The starting design is a 69-residue minibinder that lays its first helix across a helix and a neighbouring loop of its target, a DUF7768 domain-containing protein from Caudoviricetes. The binder's C-terminal loop rests against a nearby target strand.

Target sequence: MILKVQEEQERPLKLSMDFTLDTERINNMNLVIIESPFAASETHTVEQHIEYARQCMRDSLMRGESPYASHLLYTQEGILDDLSPSERKMGIEAGFKWRDVSELTVFYVDYGYSSGMQLGLQDCINKRKPYEIRKILGE

Starting design: PSPKEVRDMRLRLQPLLVIAQTKGLTEEAAQIERFLADPNLDPKDPEVQRILKKMEAFARKNGLPPINQ

This is the structural model for those sequences.
């Protein structure tokens, strides 16, 4: 005789009763590749570029987009070392593959076009992928 | 020229350099590189304006997405 205990063990917690996802909003979101600088330049540190990239991610999210910033993800400790030329190349290549399934690439250009951003633009041109230019710091 | 005008011109020229390099327009790429390397870049220089208009027309003719603000 099967006891009711198995039914209780198989039921998930009902935390989702207070949390409802909007499936139509998710289905309509554009998947966006975020292009912004990472490596230090003559004018900005890596830390300043990371903070700027976070602001770009927030800007994209506030527009209702689904942003992906490989240069924020892959450069975290334990993943890839951007100061290693081979690992930088690996991260750029992996990030470019995500463009294949994206609907848009956004270049945030308040600090200009870094070398990585220039490669990203070349990838957009080669793949015939749409892109957009944005500034989010005051003019 | 103001710092803003120079910055805006660099932002217009940089993506055009990438287009020139990607499409094999070697002479145009070299010219744009020279302007971008010039610490005294003048947005009103007729040579700068000429290459800007040439490359923007090329991009439109070849169906490339808009790249200026």
């Amino acid at each position: 005789m099967i006891l009711k205990v198995q039914e209780e063990q198989e039921r998930p917690l009902k935390l989702s009763m207070d949390f409802t996802l909007d499936t139509e909003r998710i289905n309509n979101m554009n998947l966006v590749i975020i292009e912004s600088p990472f490596a230090a330049s003559e004018t900005h540190t890596v830390e300043q570029h990371i903070e700027y990239a976070r602001q770009c991610m927030r800007d994209s999210l506030m527009r209702g987009e689904s942003p992906y910033a490989s240069h924020l993800l892959y450069t975290q400790e334990g993943i890839l070392d951007d100061l290693s030329p081979s690992e930088r190349k690996m991260g750029i290549e992996a990030g470019f593959k995500w463009r294949d399934v994206s609907e848009l690439t956004v270049f945030y250009v308040d600090y200009g076009y870094s070398s990585g951003m220039q490669l990203g633009l070349q990838d957009c041109i080669n793949k015939r992928k749409p892109y957009e230019i944005r500034k989010i710091l005051g003019e | 020229p103001s710092p803003k005008e120079v910055r805006d011109m660099r932002l217009r020229l940089q993506p055009l350099l990438v287009i020139a390099q990607t499409k094999g327009l070697t002479e145009e790429a070299a010219q744009i590189e020279r302007f971008l390397a010039d610490p005294n870049l003048d947005p009103k220089d007729p040579e700068v304006q000429r290459i800007l208009k040439k490359m923007e027309a090329f991009a439109r003719k070849n169906g490339l997405p808009p790249i200026n603000q």

Along the binder's first helix, D8 forms a salt bridge with target K135, while L11, Q14 and P15 gather around target Y113. Farther along, V18, I19 and T22 cover the target helix bearing L121, Q122 and I125, and K23 sits near the like-charged target R128. In the binder's tail, P65 and I67 lie against target Y131.

Every structure and every gain or loss of binding described here comes from computation, and none has been checked by experiment. Each mutant is built on, and compared with, the best design so far, called the template.

## Q69E

The binder's last residue, Q69, only grazes target I133. What does a negative charge do here?

Prediction: The substitution is predicted to be neutral, and the template stays. E69 finds no lasting partner on the target, so its charge probably has little to act on.

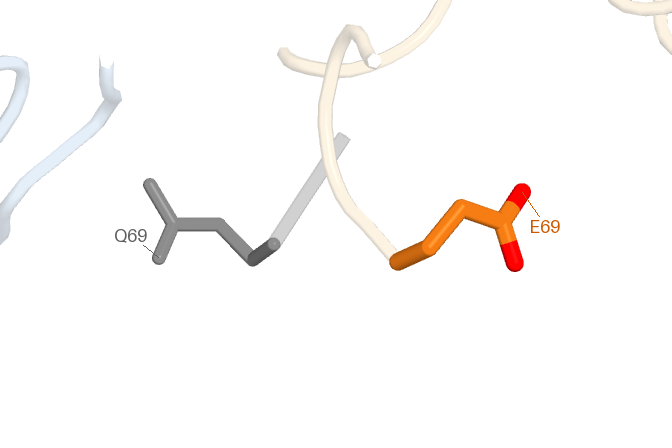
Q69E, with the old binder overlaid on the new pose and no target residue near enough to draw; close-ups show old side chains in gray, new ones in orange and target residues in blue. Only one of the repeated predictions is pictured each time, with dashes for its possible hydrogen bonds; a bond that most other predictions lack is treated as absent in the text.

## Q69V

How does a small hydrophobic side chain fare in place of the same glutamine, next to target I133?

Prediction: Predicted binding is essentially unchanged, so Q69 remains. V69 does settle against target I133 and K135, but contacts made by a presumably mobile chain end may be worth little.

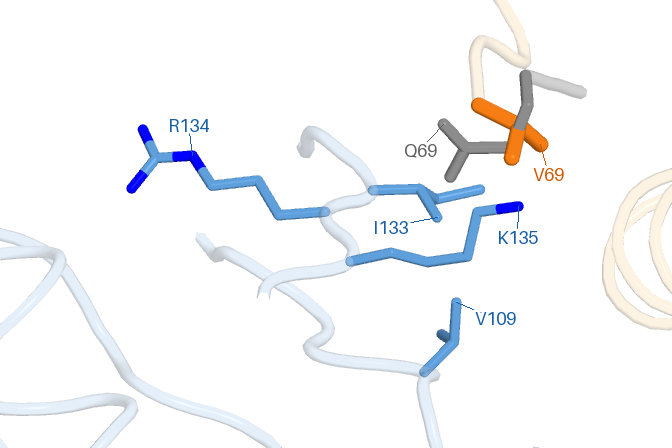
Q69V with target V109, I133, R134 and K135.

## N62L

N62, in the binder's third helix, brushes target R128. What happens when this polar residue becomes leucine?

Prediction: Computed binding goes up, and N62L enters the template. L62 has no stable contact with the target, although binder K23 is no longer close to target R128. The benefit may be indirect, through eased repulsion or leucine's greater liking for helices.

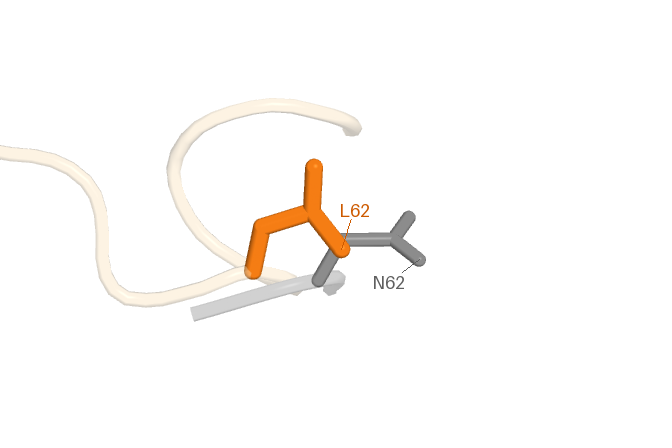
N62L, with no target residue close enough to be shown.

## A59Q

Also in the third helix, A59 makes no regular contact with the target. What comes of the longer, polar glutamine?

Prediction: This mutant is predicted to bind worse and is set aside. Q59 just reaches target Y131, and binder K23 is back near target R128. Such a faint new contact may not pay for accommodating a larger side chain.

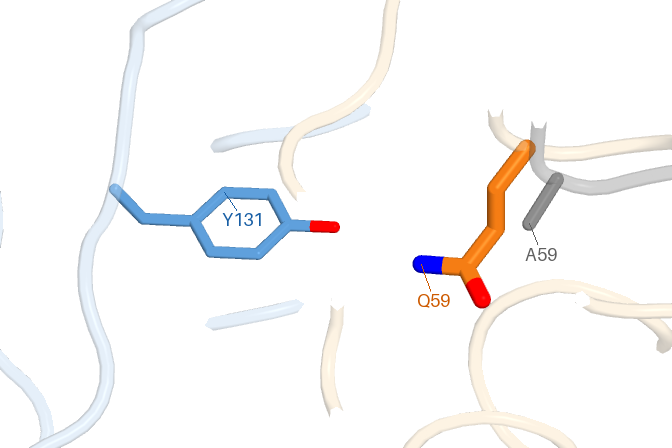
A59Q with target Y131.

## P65L/P66R/I67E

In the binder's tail, P65 and I67 pack against target Y131, and P66 skims target I133. What follows from replacing all three?

Prediction: Predicted binding is stronger, and all three substitutions are carried forward. L65 stays on target Y131, while E67 only grazes target E132. R66 lies against target L104, forms a salt bridge with E132 and makes a backbone hydrogen bond with Y131, which proline, lacking an amide hydrogen, could not donate.

The pose also shifts. Binder R7 now hydrogen-bonds to the backbone of target D110, and binder L11 gains a backbone hydrogen bond with target Y113. Meanwhile, binder Q14 and V18 leave target Q118, and binder K4 nears the like-charged target K135. With so much changing, no single substitution can take the credit.

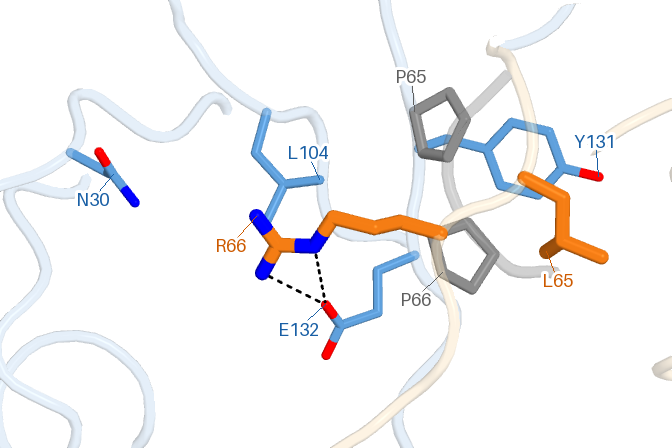
P66R and P65L with target N30, L104, Y131 and E132, the old binder overlaid on the new pose.

## G63Y

G63, in the loop after the binder's third helix, lightly touches target K129 and P130. How does an aromatic ring do here?

Prediction: The substitution is predicted to be deleterious, so glycine stays. Y63 makes only the same faint contacts. Glycine can adopt backbone angles that other residues find costly, and this turn may need them.

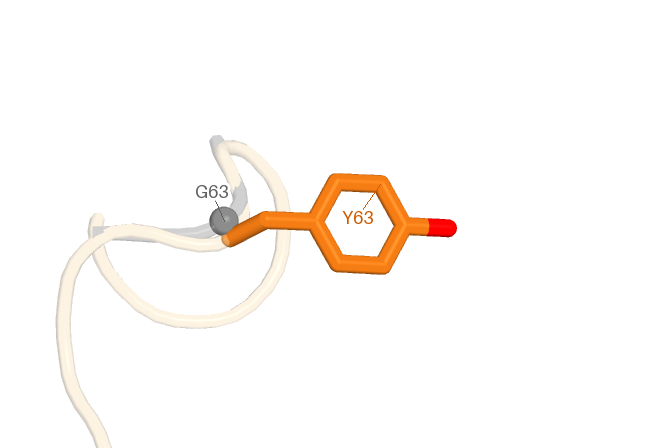
G63Y, with no target residue within drawing distance.

## P15A

P15 sits within the binder's first helix, against target Y113, L121 and Y131. What is the effect of trimming it to alanine?

Prediction: Predicted binding is improved, and A15 joins the template. Of those partners, it keeps only Y131. Binder V18 also loses its packing on target I125, and the hydrogen bonds from binder T22 to target Q122 and from binder R66 to target Y131 disappear. The contacts do not explain the gain, but removing a proline may let the helix form more regularly.

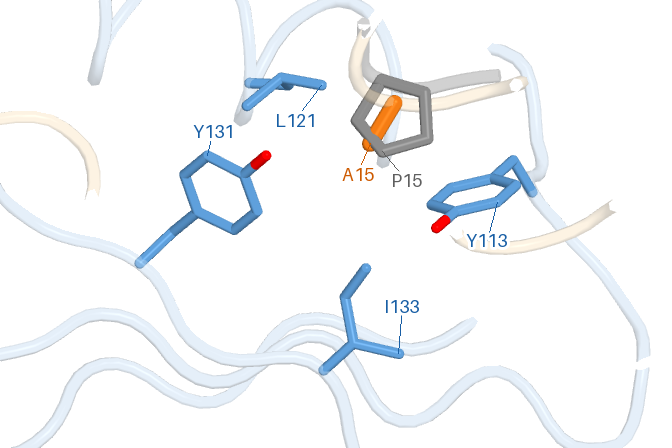
P15A with target Y113, L121, Y131 and I133.

## V18L/I19Q/L65Y

Binder V18 rests on target L121, I19 on target I125 and Y131, and L65 on target Y131. What if the middle one turns polar and the other two grow?

Prediction: Computed binding goes down sharply, and the template is retained. The mutant cannot be placed reliably on the target. Putting glutamine on a hydrophobic patch is a plausible cause, but crowding by either larger residue could also contribute.

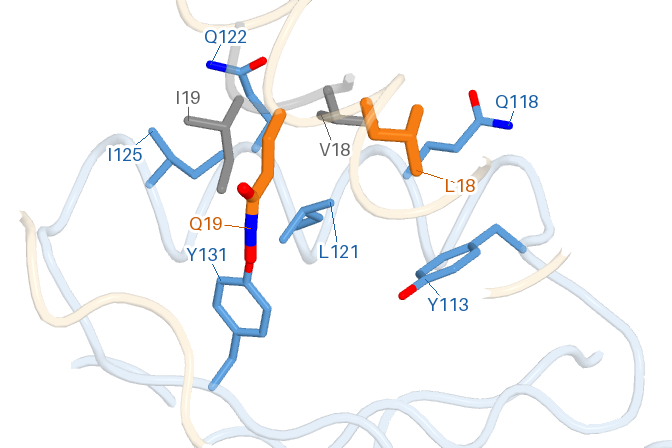
V18L and I19Q with target Y113, Q118, L121, Q122, I125 and Y131.

## L52A

L52, in the binder's third helix, has no persistent contact with the target. Does shortening it to alanine matter?

Prediction: Predicted binding is much weaker, so L52 is kept. A52 does not engage the target either, yet the interface rearranges. Binder A15 moves from target Y131 to Y113, and binder V18 picks up target Q118 and Q122. Binder L11 loses its hydrogen bond with target Y113, and binder R66 its salt bridge with target E132. The leucine probably supports the fold that positions these residues.

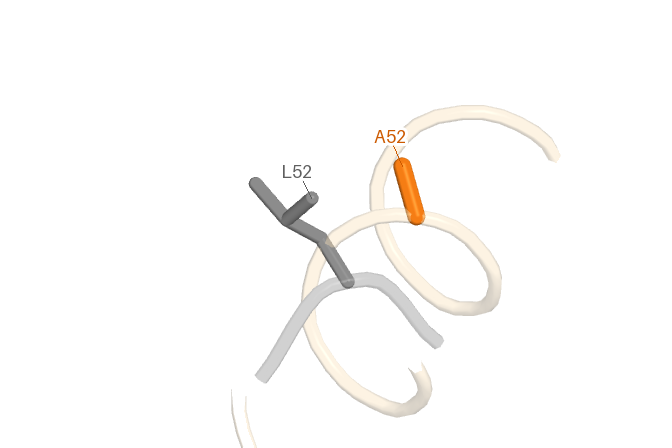
L52A, with no target residue near enough to appear.

## L11K/K61M/R66W

Binder L11 packs against target V109 and Y113, with a backbone hydrogen bond to the latter. K61 grazes target R128, and R66 meets target L104 and E132. What comes of adding a charge at the first site and removing it from the other two?

Prediction: The mutant is predicted to bind far worse and is dropped. No trustworthy pose emerges. Lysine seems ill suited to the hydrophobic site of L11, and tryptophan cannot make the salt bridge of R66, though the individual effects cannot be separated.

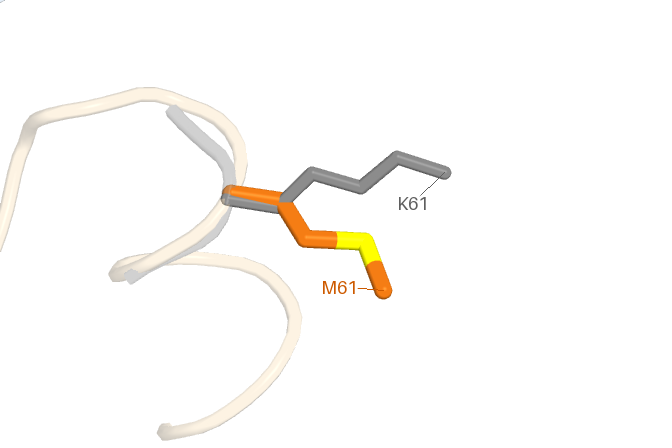
K61M, with the mutant overlaid on the earlier design's pose and no target residue close enough to draw.

## L62Y

In the current template, binder L62 makes glancing contact with target R128. How does tyrosine compare?

Prediction: Predicted binding is greatly reduced, and leucine stays. Y62 does pack against target R128, and binder K23 gains contact with target I125, so the loss is not evident from the contacts. The ring may fit poorly within the binder itself.

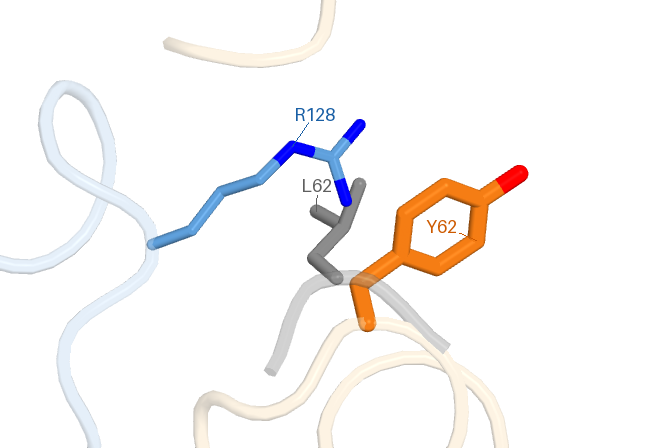
L62Y with target R128.

## Q14E

Q14, on the binder's first helix, lies against target Y113. What happens with glutamate, similar in shape but charged?

Prediction: The substitution is predicted to be beneficial, and the template takes on E14. It packs against target Y113 as glutamine did, with no new salt bridge to account for the gain. One possibility is that it stabilizes its own helix by pairing with binder R10, a turn away.

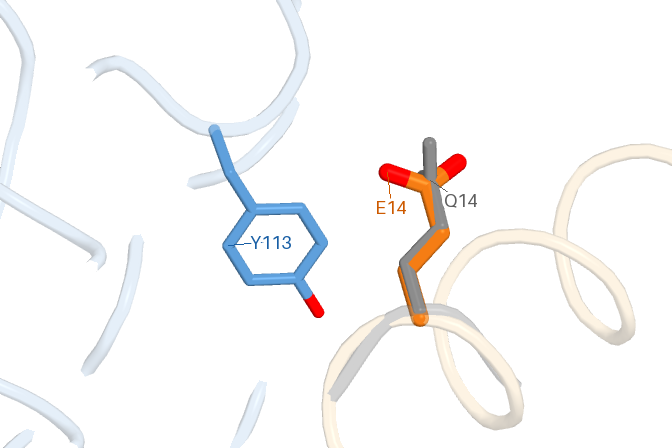
Q14E with target Y113.

## L16S/V18L/L64M

Binder L16 skims target Y131, and V18 sits on target L121. L64 nestles among target C124, I125, R128 and Y131, and shares a backbone hydrogen bond with Y131. How do serine, leucine and methionine fare in their places?

Prediction: Computed binding falls steeply, and none is adopted. There is no dependable pose to inspect. Serine might weaken the binder's core, or either of the other substitutions might spoil a close fit.

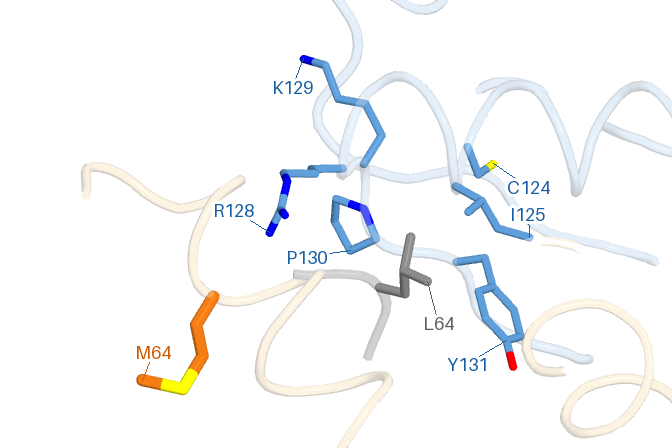
L64M with target C124, I125 and R128 through Y131, the mutant overlaid on the earlier design's pose.

## T22Y/G63D/L64M

Binder T22 packs against target I125, G63 brushes target R128, K129 and P130, and L64 occupies the site between the target's helix and strand. What results from a ring, an acid and a methionine here?

Prediction: This combination is predicted to be strongly deleterious, leaving the template as it was. Its placement on the target is uncertain. Aspartate might seem to suit the basic target residues nearby, but it removes the glycine, and the other two substitutions could be just as responsible.

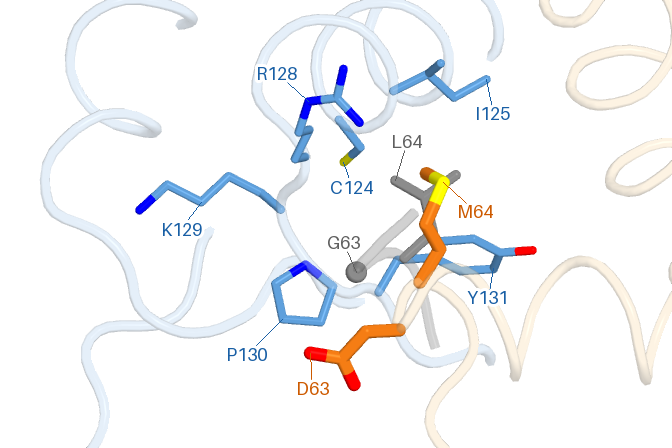
L64M and G63D with target C124, I125 and R128 through Y131.

## L64W

Binder L64 touches target C124, I125, R128 and Y131. What does the much larger tryptophan do as the sole change?

Prediction: Predicted binding is far weaker, so L64 stays. This one substitution leaves the binder without a reliable pose. The site probably fits leucine closely, which would also be consistent with both mutants carrying L64M.

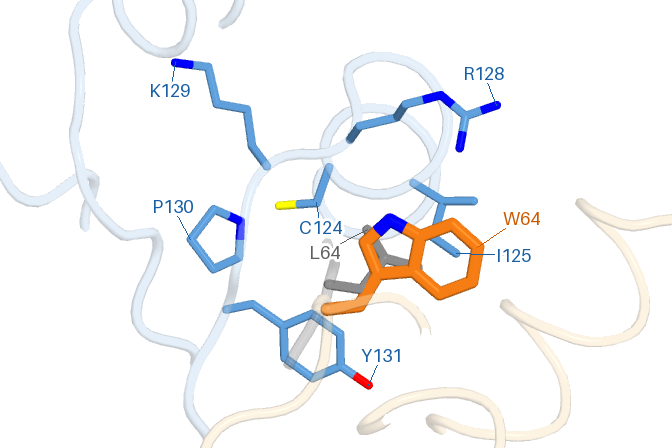
L64W with target C124, I125 and R128 through Y131.

## I19Y/T22V/K23E

Binder I19 spans target I125 and Y131, T22 rests on target I125, and K23 lies near the like-charged target R128. What is the net effect of a ring, a valine and a charge reversal?

Prediction: The mutant is predicted to bind worse and is not kept. E23 forms a salt bridge with target R128, and V22 touches target Q122 as well as I125. However, Y19 holds only I125, binder A15 slips from target Y131 to Y113, and binder L11 loses its hydrogen bond with target Y113. These losses may outweigh the better charge match.

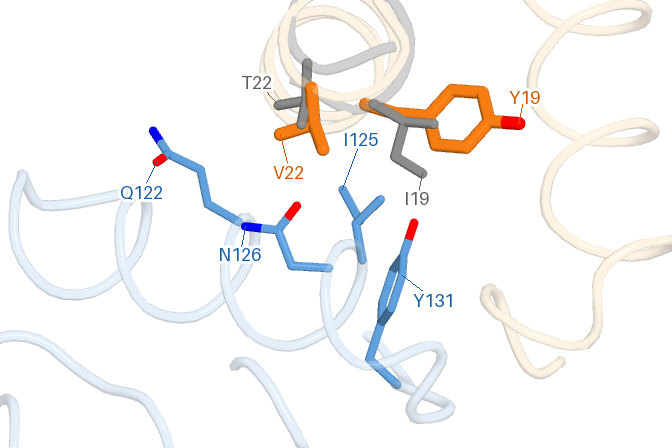
T22V and I19Y with target Q122, I125, N126 and Y131.

## L62V

Binder L62 sits just within reach of target R128. How does the shorter valine perform?

Prediction: Computed binding drops a long way, and L62 is retained. V62 grazes target R128 just as leucine does, so the contacts offer no explanation. Asparagine, tyrosine and valine all favor helices less than leucine does, which hints that this position matters for the binder's own structure.

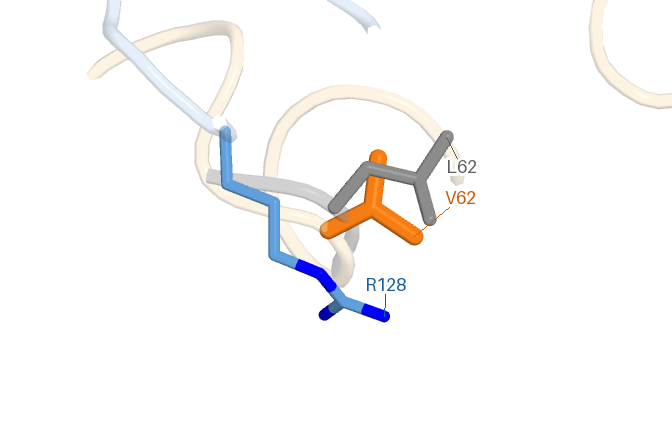
L62V with target R128.

## I19Y

Binder I19 packs against both target I125 and Y131. What does tyrosine do without accompanying substitutions?

Prediction: Predicted binding is greatly reduced, and isoleucine stays. Y19 keeps target I125, but it and binder A15 both lose target Y131. Binder R7 and L11 lose their hydrogen bonds with target D110 and Y113, suggesting that the ring displaces the helix. The milder loss with I19Y/T22V/K23E hints that T22V, K23E or both partly compensate.

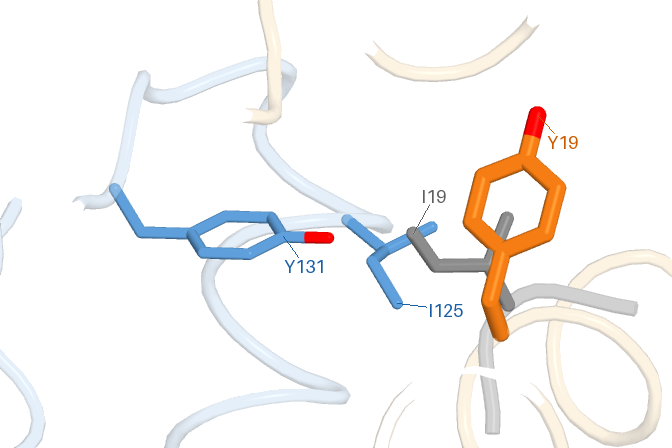
I19Y with target I125 and Y131.

## What the predictions favor

The best design overall carries Q14E/P15A/N62L/P65L/P66R/I67E. It is predicted to bind far better than the starting design, and its interface is modelled with confidence.

Final design: PSPKEVRDMRLRLEALLVIAQTKGLTEEAAQIERFLADPNLDPKDPEVQRILKKMEAFARKLGLLRENQ

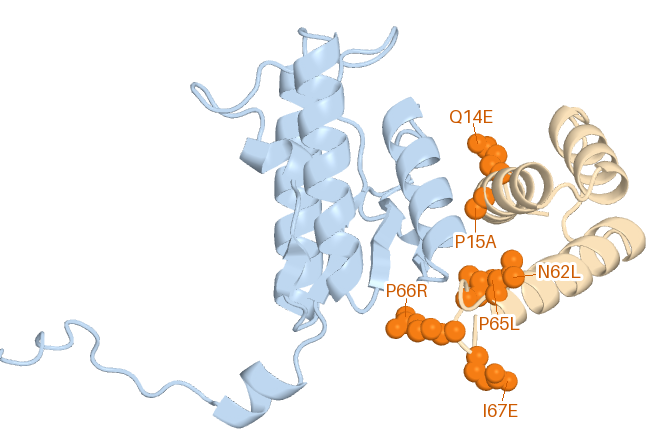
The final complex, with the target in pale blue, the binder in pale orange and side chains that differ from the start as orange spheres.

The predictions favor compact aliphatic side chains on the target's hydrophobic surface. Binder L11 covers target V109 and Y113, V18 meets L121, and A15, I19, L64 and L65 surround Y131, with I19, T22 and L64 also holding I125. The evidence is clearest for isoleucine at 19 and leucine at 64, where a large aromatic replacement alone sharply lowers computed binding.

Around this patch, the modelled interface uses polar partners. Binder D8 pairs with target K135, R66 pairs with E132, R7 bonds to the backbone of D110, and the backbone of L64 bonds to that of Y131. Glutamate is favored over glutamine at binder position 14, and alanine over proline at 15.

Finally, the predictions favor keeping binder L52, L62 and G63, which seem to shape the binder more than grip the target, while position 69 appears tolerant. Avoid adding bulk simply to gain contacts, or trimming a residue just because it makes none with the target.